The target is a sigma-70 family RNA polymerase sigma factor from Chloroflexota: MSDPAERELLRQARKGSQAAYECLQERLEVPIRRFVRRLVGPHDAEDDIVQDVFLALYLNLGRMDPPDRLRPFLFRMARNRCYDELRRQGRFQAVSFDEHAGDPVQFVHEEWLVPDQVMQHRYLVMEVIRAMERLPEAQRQALILYGEEDLSYEQVAEAMGTTIGTVKSRIHAARRRLRQLVGSETLAALGIRRK

The starting design is an 89-residue minibinder: NEEDYKIDEAGLKEFLKESEKVFKKYLKKRRKIKNNNDDDDDDDAEDEAFDEYIDDLLDVILDEDFADFVIALLELEADDDKKKKKKKR

The target's site is a hydrophobic surface including L124, V125, V128, I129, M132 and V182, bordered by arginines such as R34, R130, R175 and R179. All three binder helices reach it. Structures and binding outcomes here are computed predictions, not measurements. Each variant is compared with the baseline, the best design so far, and only improvements carry forward. Substituted residues are the binder's; the partners they touch are the target's.

Problem: Binder L16 touches R122, R30 hydrogen-bonds to the I192 backbone, E46 grazes R193, and I61 rests on V128 and I129. Is predicted binding up, down or flat with L16->F/R30->W/E46->S/I61->T?

Solution: Sharply down. No reliable pose emerges. Polar threonine may suit the hydrophobic surface poorly, though its effect is not isolated.

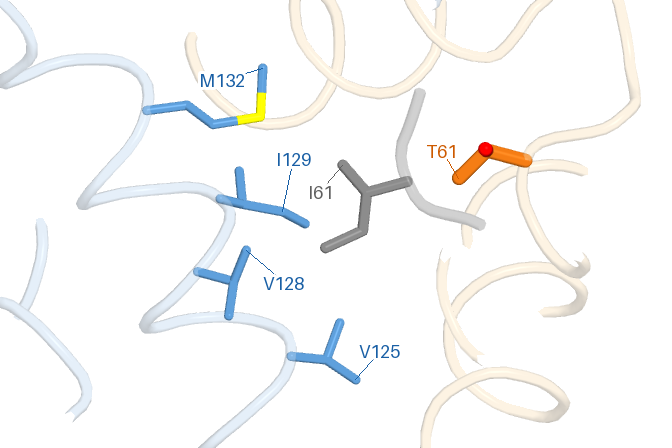
I61->T is overlaid on the baseline pose near target V128 and I129, with the old side chain gray, the new orange and target residues blue. Throughout, dashed lines are the polar contacts of just the one model drawn; the description keeps to bonds found in a majority of the models.

Problem: Binder Y53 meets L124, while I54 meets R179 and V182. How should Y53->D/I54->L affect complex formation?

Solution: It is predicted to be strongly disfavoured. The binder cannot be placed confidently, perhaps because a charge replaces an aromatic ring beside target L124.

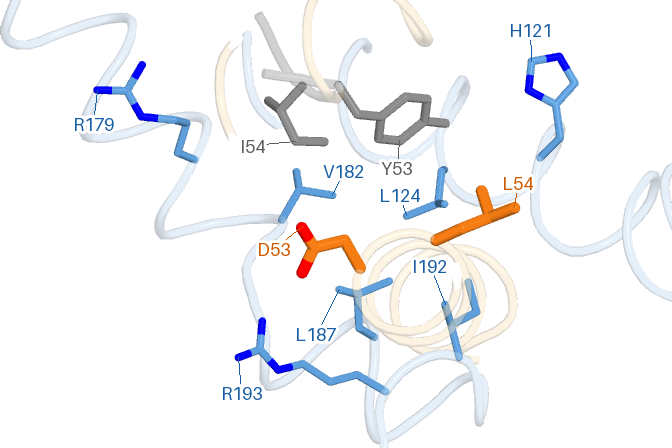
Y53->D/I54->L is overlaid on the baseline pose near target L124, R179 and V182.

Problem: Binder D59 forms a salt bridge with R175, A67 touches R34 and E148, V70 touches I129, and E14 has no steady partner. Would E14->V/D59->E/A67->S/V70->I make modelled binding better or worse?

Solution: Worse. S67 hydrogen-bonds to target E148 and I70 keeps its partner, but binder E59 and L58 both lose target R175, which may outweigh the gains.

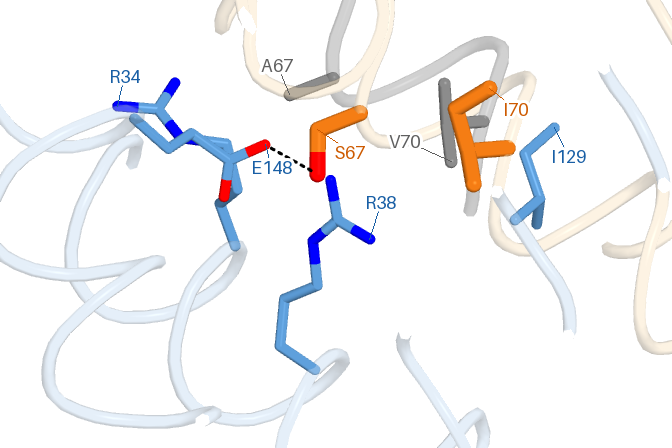
A67->S/V70->I appears with target R34, I129 and E148.

Problem: Binder E20 lies against H121, and I71 against R37 and R38. Does E20->R/I71->L raise, lower or preserve predicted binding?

Solution: It roughly preserves it. R20 makes a backbone hydrogen bond with target H121, and L71 keeps only R37. Both positions seem to allow some variation.

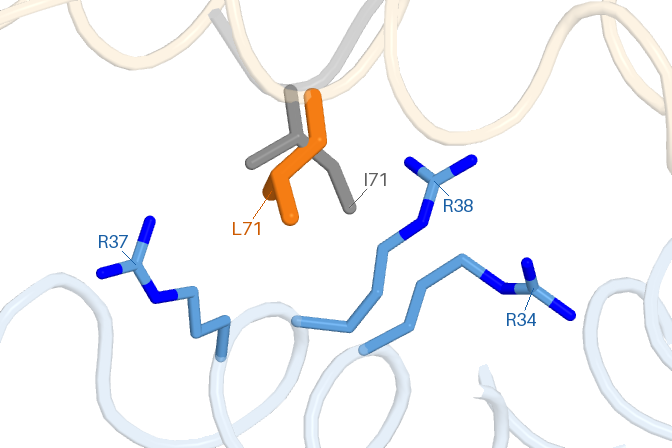
I71->L appears with target R34, R37 and R38.

Problem: Binder L62 nestles among M132, L143, G147 and E148, and E75 touches P42. L73 grazes M126 and I129, and K84 grazes F107. Say we introduce L62->D/L73->M/E75->D/K84->S: gain, loss or no real change?

Solution: A large predicted loss. The binder shifts, and although M73 reaches target R122 and M126, the other new residues lack steady partners. D62 probably sacrifices hydrophobic packing and repels target E148.

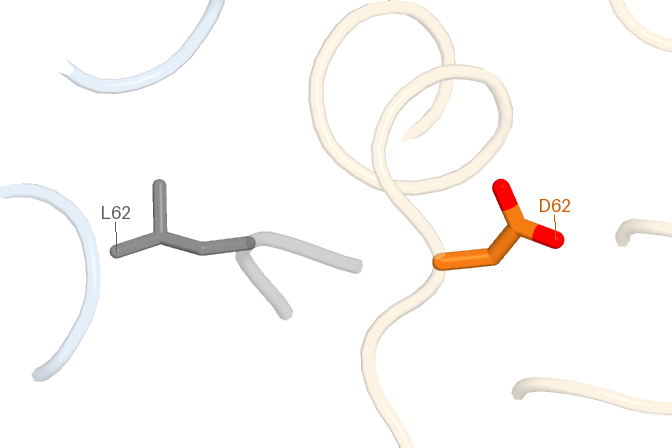
L62->D is shown with the old binder overlaid on the new pose and no target residue close enough to draw.

Problem: Binder F23 touches Q117, H121 and L124; F50 touches V182, G183 and L187; L57 covers V125 and V128; and E64 pairs with R34. What word describes the expected binding consequence of F23->Q/F50->Y/L57->F/E64->D?

Solution: Decline, and a steep one. The pose moves: D64 keeps its salt bridge, but Q23 leaves its old partners and Y50 loses target V182 and G183. Reshaping several hydrophobic side chains together plausibly spoils the fit.

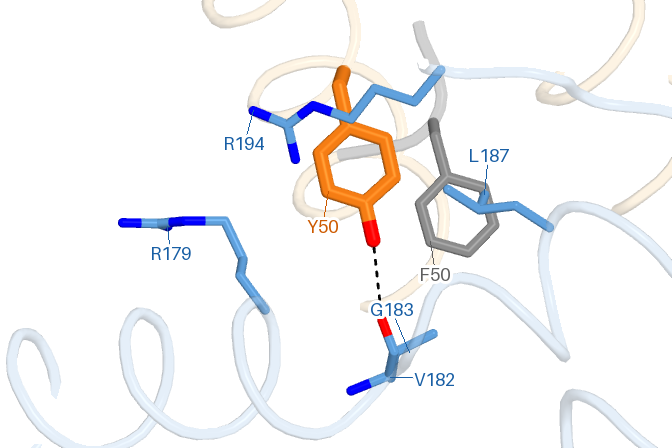
F50->Y appears with target V182, L187 and R194.

Problem: Binder L57 and I61 cover V125, V128 and I129, D59 pairs with R175, and E75 touches P42. Does L57->N/D59->T/I61->R/E75->I send computed binding up or down, or leave it flat?

Solution: Far down, with no dependable pose. Burying polar or charged groups against hydrophobic residues is likely costly, and threonine cannot form the salt bridge.

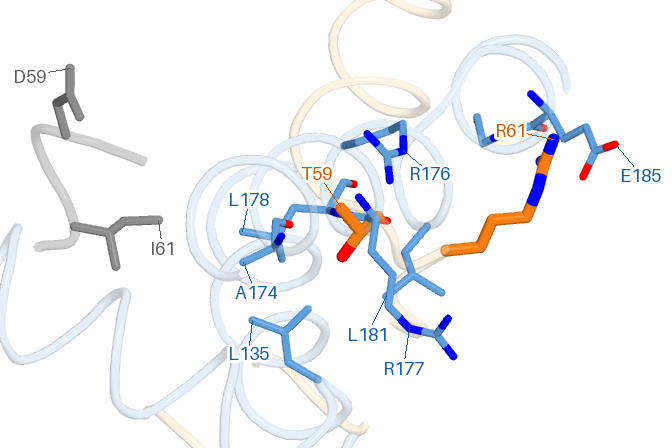
D59->T/I61->R is overlaid on the baseline pose, with target L135, A174 and L178 among those drawn.

Problem: Binder F23 sits against Q117, H121 and L124, and E75 against P42; D68 grazes R34, and K84 grazes F107. What do you predict for complex formation with F23->W/D68->N/E75->K/K84->F?

Solution: It is predicted to be heavily disfavoured, and the pose is uncertain. Tryptophan may be too bulky, and losing acids near the target's arginines may also hurt.

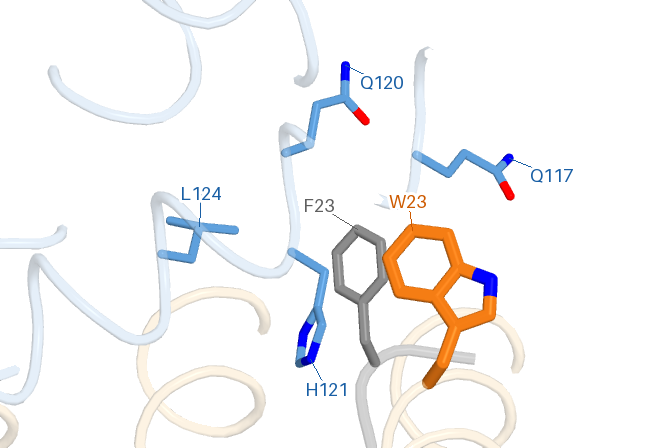
F23->W is overlaid on the baseline pose near target Q117, H121 and L124.

Problem: Binder K34 lies near the like-charged R194, L57 and I61 share V128, and K84 skims F107. Would K34->E/L57->M/I61->L/K84->D be expected to bind better or worse?

Solution: Neither. M57 and L61 keep the old contacts, and L61 adds target M132 and a backbone hydrogen bond with R38. E34 and D84 have no steady partners. The central surface apparently accepts similar hydrophobic side chains.

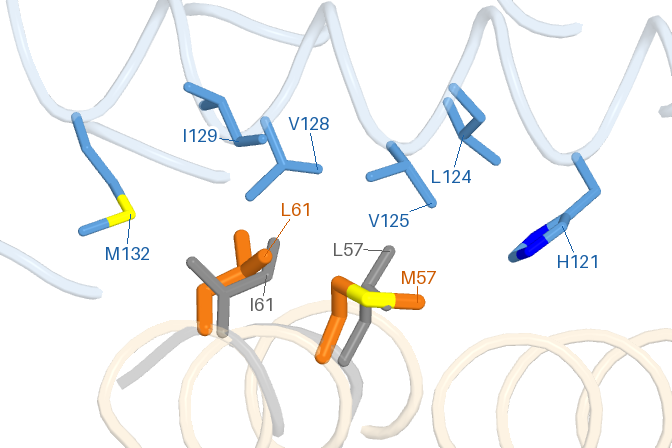
L57->M/I61->L appears with target V125, V128, I129 and M132.

Problem: Binder F23 contacts Q117, H121 and L124, K34 neighbours R194, E64 pairs with R34, and L76 has no steady partner. Does F23->Y/K34->L/E64->P/L76->V raise, lower or preserve modelled binding?

Solution: It raises it, and this variant becomes the baseline. Y23 hydrogen-bonds to target Q120 while keeping H121 and L124. L34 touches target K195, and P64 meets R34 and E148. The added hydroxyl may help, as may proline's rigidity near the start of helix 3, but neither is tested alone.

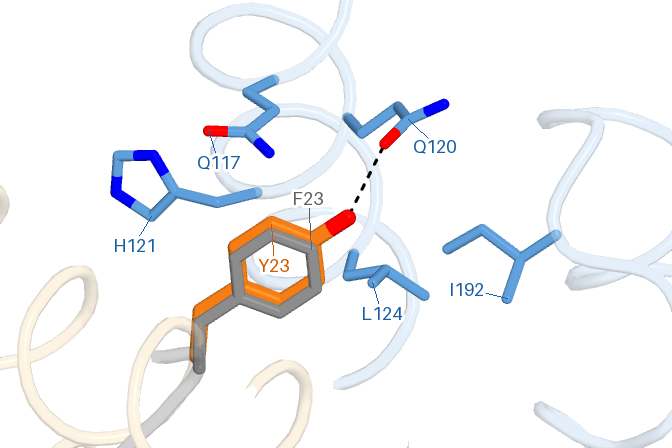
F23->Y appears with target Q120, H121 and L124.

Problem: Binder Y23 hydrogen-bonds to Q120, L27 now lacks a steady partner, D51 touches R179, and L58 sits among M132, L143, R175 and L178. Suppose we make Y23->F/L27->A/D51->E/L58->Y: gain, loss or no real change?

Solution: A large predicted loss, leaving no trustworthy pose. The starting design accommodates F23, so a likelier cause is tyrosine crowding the pocket around binder position 58.

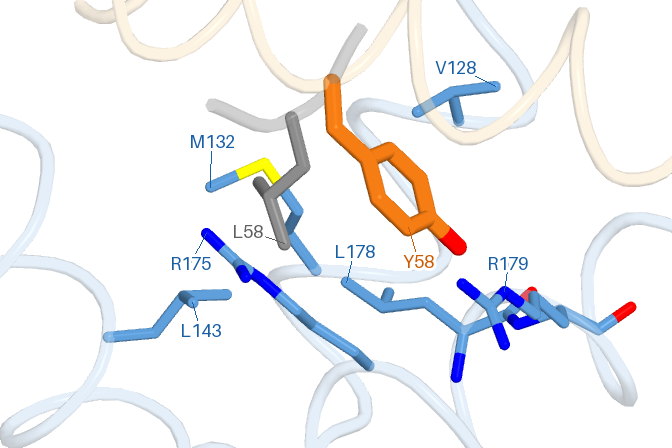
L58->Y appears with target M132, L143, R175 and L178.

Problem: Binder I54 leans on R179 and V182, and P64 on R34 and E148. What does I54->M/P64->I mean for predicted binding?

Solution: Decline, by a wide margin. There are no reliable contacts to explain it, though isoleucine's branched shape or proline's rigidity may matter.

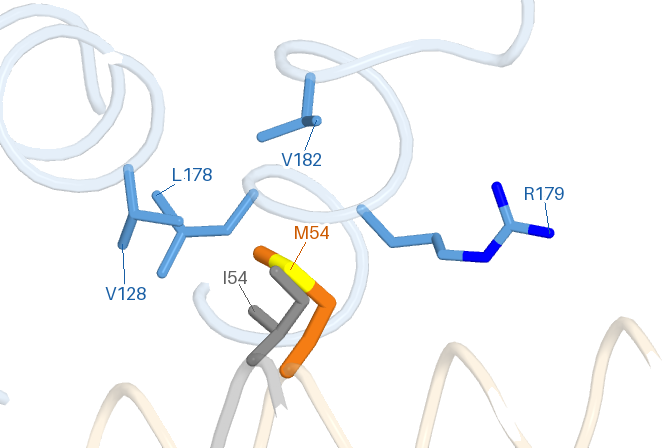
I54->M appears with target L178, R179 and V182.

Problem: Binder I71 touches R37, R38 and P42, while E77 forms a salt bridge with R130. Is computed binding up, down or flat with I71->V/E77->D?

Solution: Up, making this the baseline. V71 meets target R34 and R38, and D77 keeps the bridge while adding M126. The pose shifts, giving backbone hydrogen bonds between binder D55 and target R175, and between binder L62 and target E148. Shorter side chains may let the helices seat better.

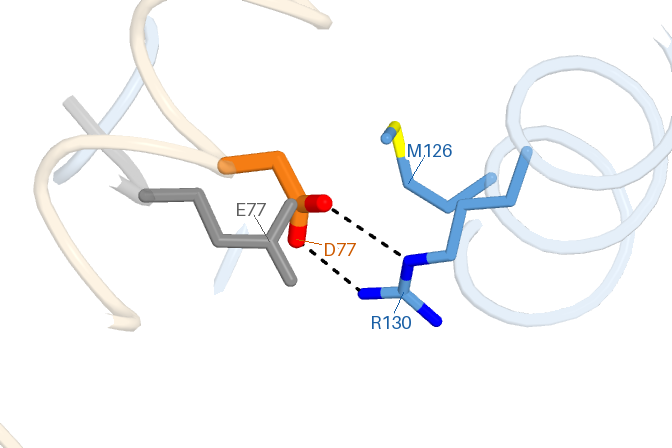
E77->D appears with target M126 and R130.

Problem: Binder L16 touches W112 and R122, E46 grazes R193, D47 has no steady partner, and L73 covers W112, M126 and I129. How should L16->Y/E46->L/D47->G/L73->N affect complex formation?

Solution: It is predicted to be disfavoured. In a shifted pose, Y16 meets target R122 and V125 and L46 reaches R194, but N73 loses its partners. That lost packing is a plausible cause, and glycine may loosen helix 2.

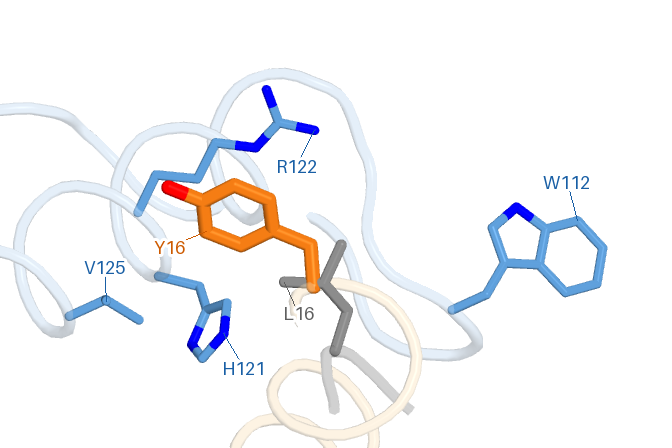
L16->Y appears with target W112, R122 and V125.

Problem: Binder I7, in a loop, brushes F107, and I33 makes no lasting contact. Would I7->V/I33->V make predicted binding better or worse?

Solution: Neither. The valines have no steady partners, so trimming these peripheral residues probably matters little.

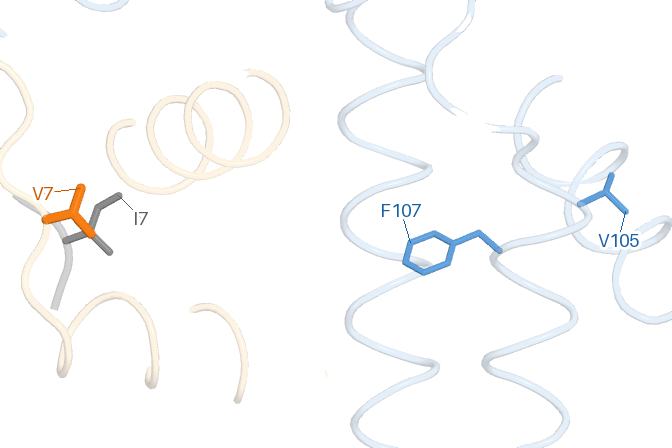
I7->V appears with target V105 and F107.

Problem: Binder D39 has no steady partner, and A78 touches F97. What word sums up the modelled binding effect of D39->A/A78->M?

Solution: None, essentially. A39 stays unengaged, and M78 exchanges target F97 for P42, apparently an even trade.

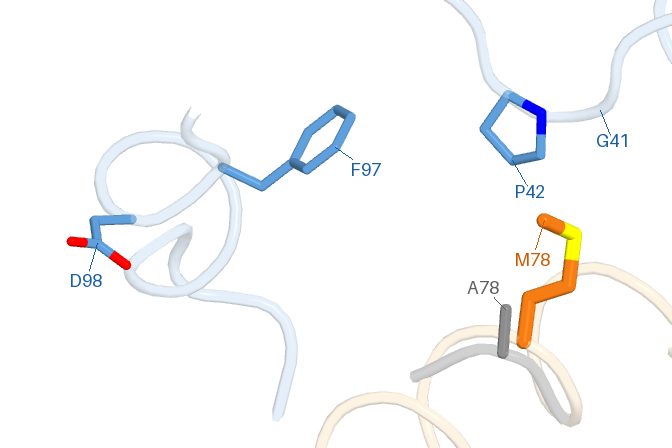
A78->M appears with target P42 and F97.

The best design carries F23->Y/K34->L/E64->P/I71->V/L76->V/E77->D and is predicted to bind better than the start, with a confidently modelled interface: NEEDYKIDEAGLKEFLKESEKVYKKYLKKRRKILNNNDDDDDDDAEDEAFDEYIDDLLDVILDPDFADFVVALLEVDADDDKKKKKKKR

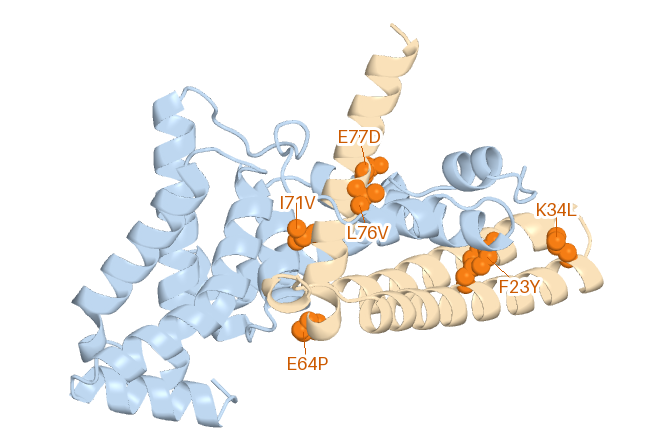
The final complex shows the target pale blue, the binder pale orange and side chains differing from the start as orange spheres.

For this target, the predictions favour a hydrophobic face on binder helix 2: F50, Y53, I54, L57, L58, I61 and L62. Methionine at 57 and leucine at 61 are tolerated together. Around this face they favour binder acids at 55, 59, 68, 75 and 77 facing target arginines, hydrophobic L73, and the combination of Y23, P64, V71 and D77, whose individual shares are unresolved.

They disfavour variants that put polar side chains at binder positions 53, 57, 61, 62 or 73, introduce tryptophan at 23 or tyrosine at 58, or reshape I54. Each warning is an inference, since those substitutions always come with others.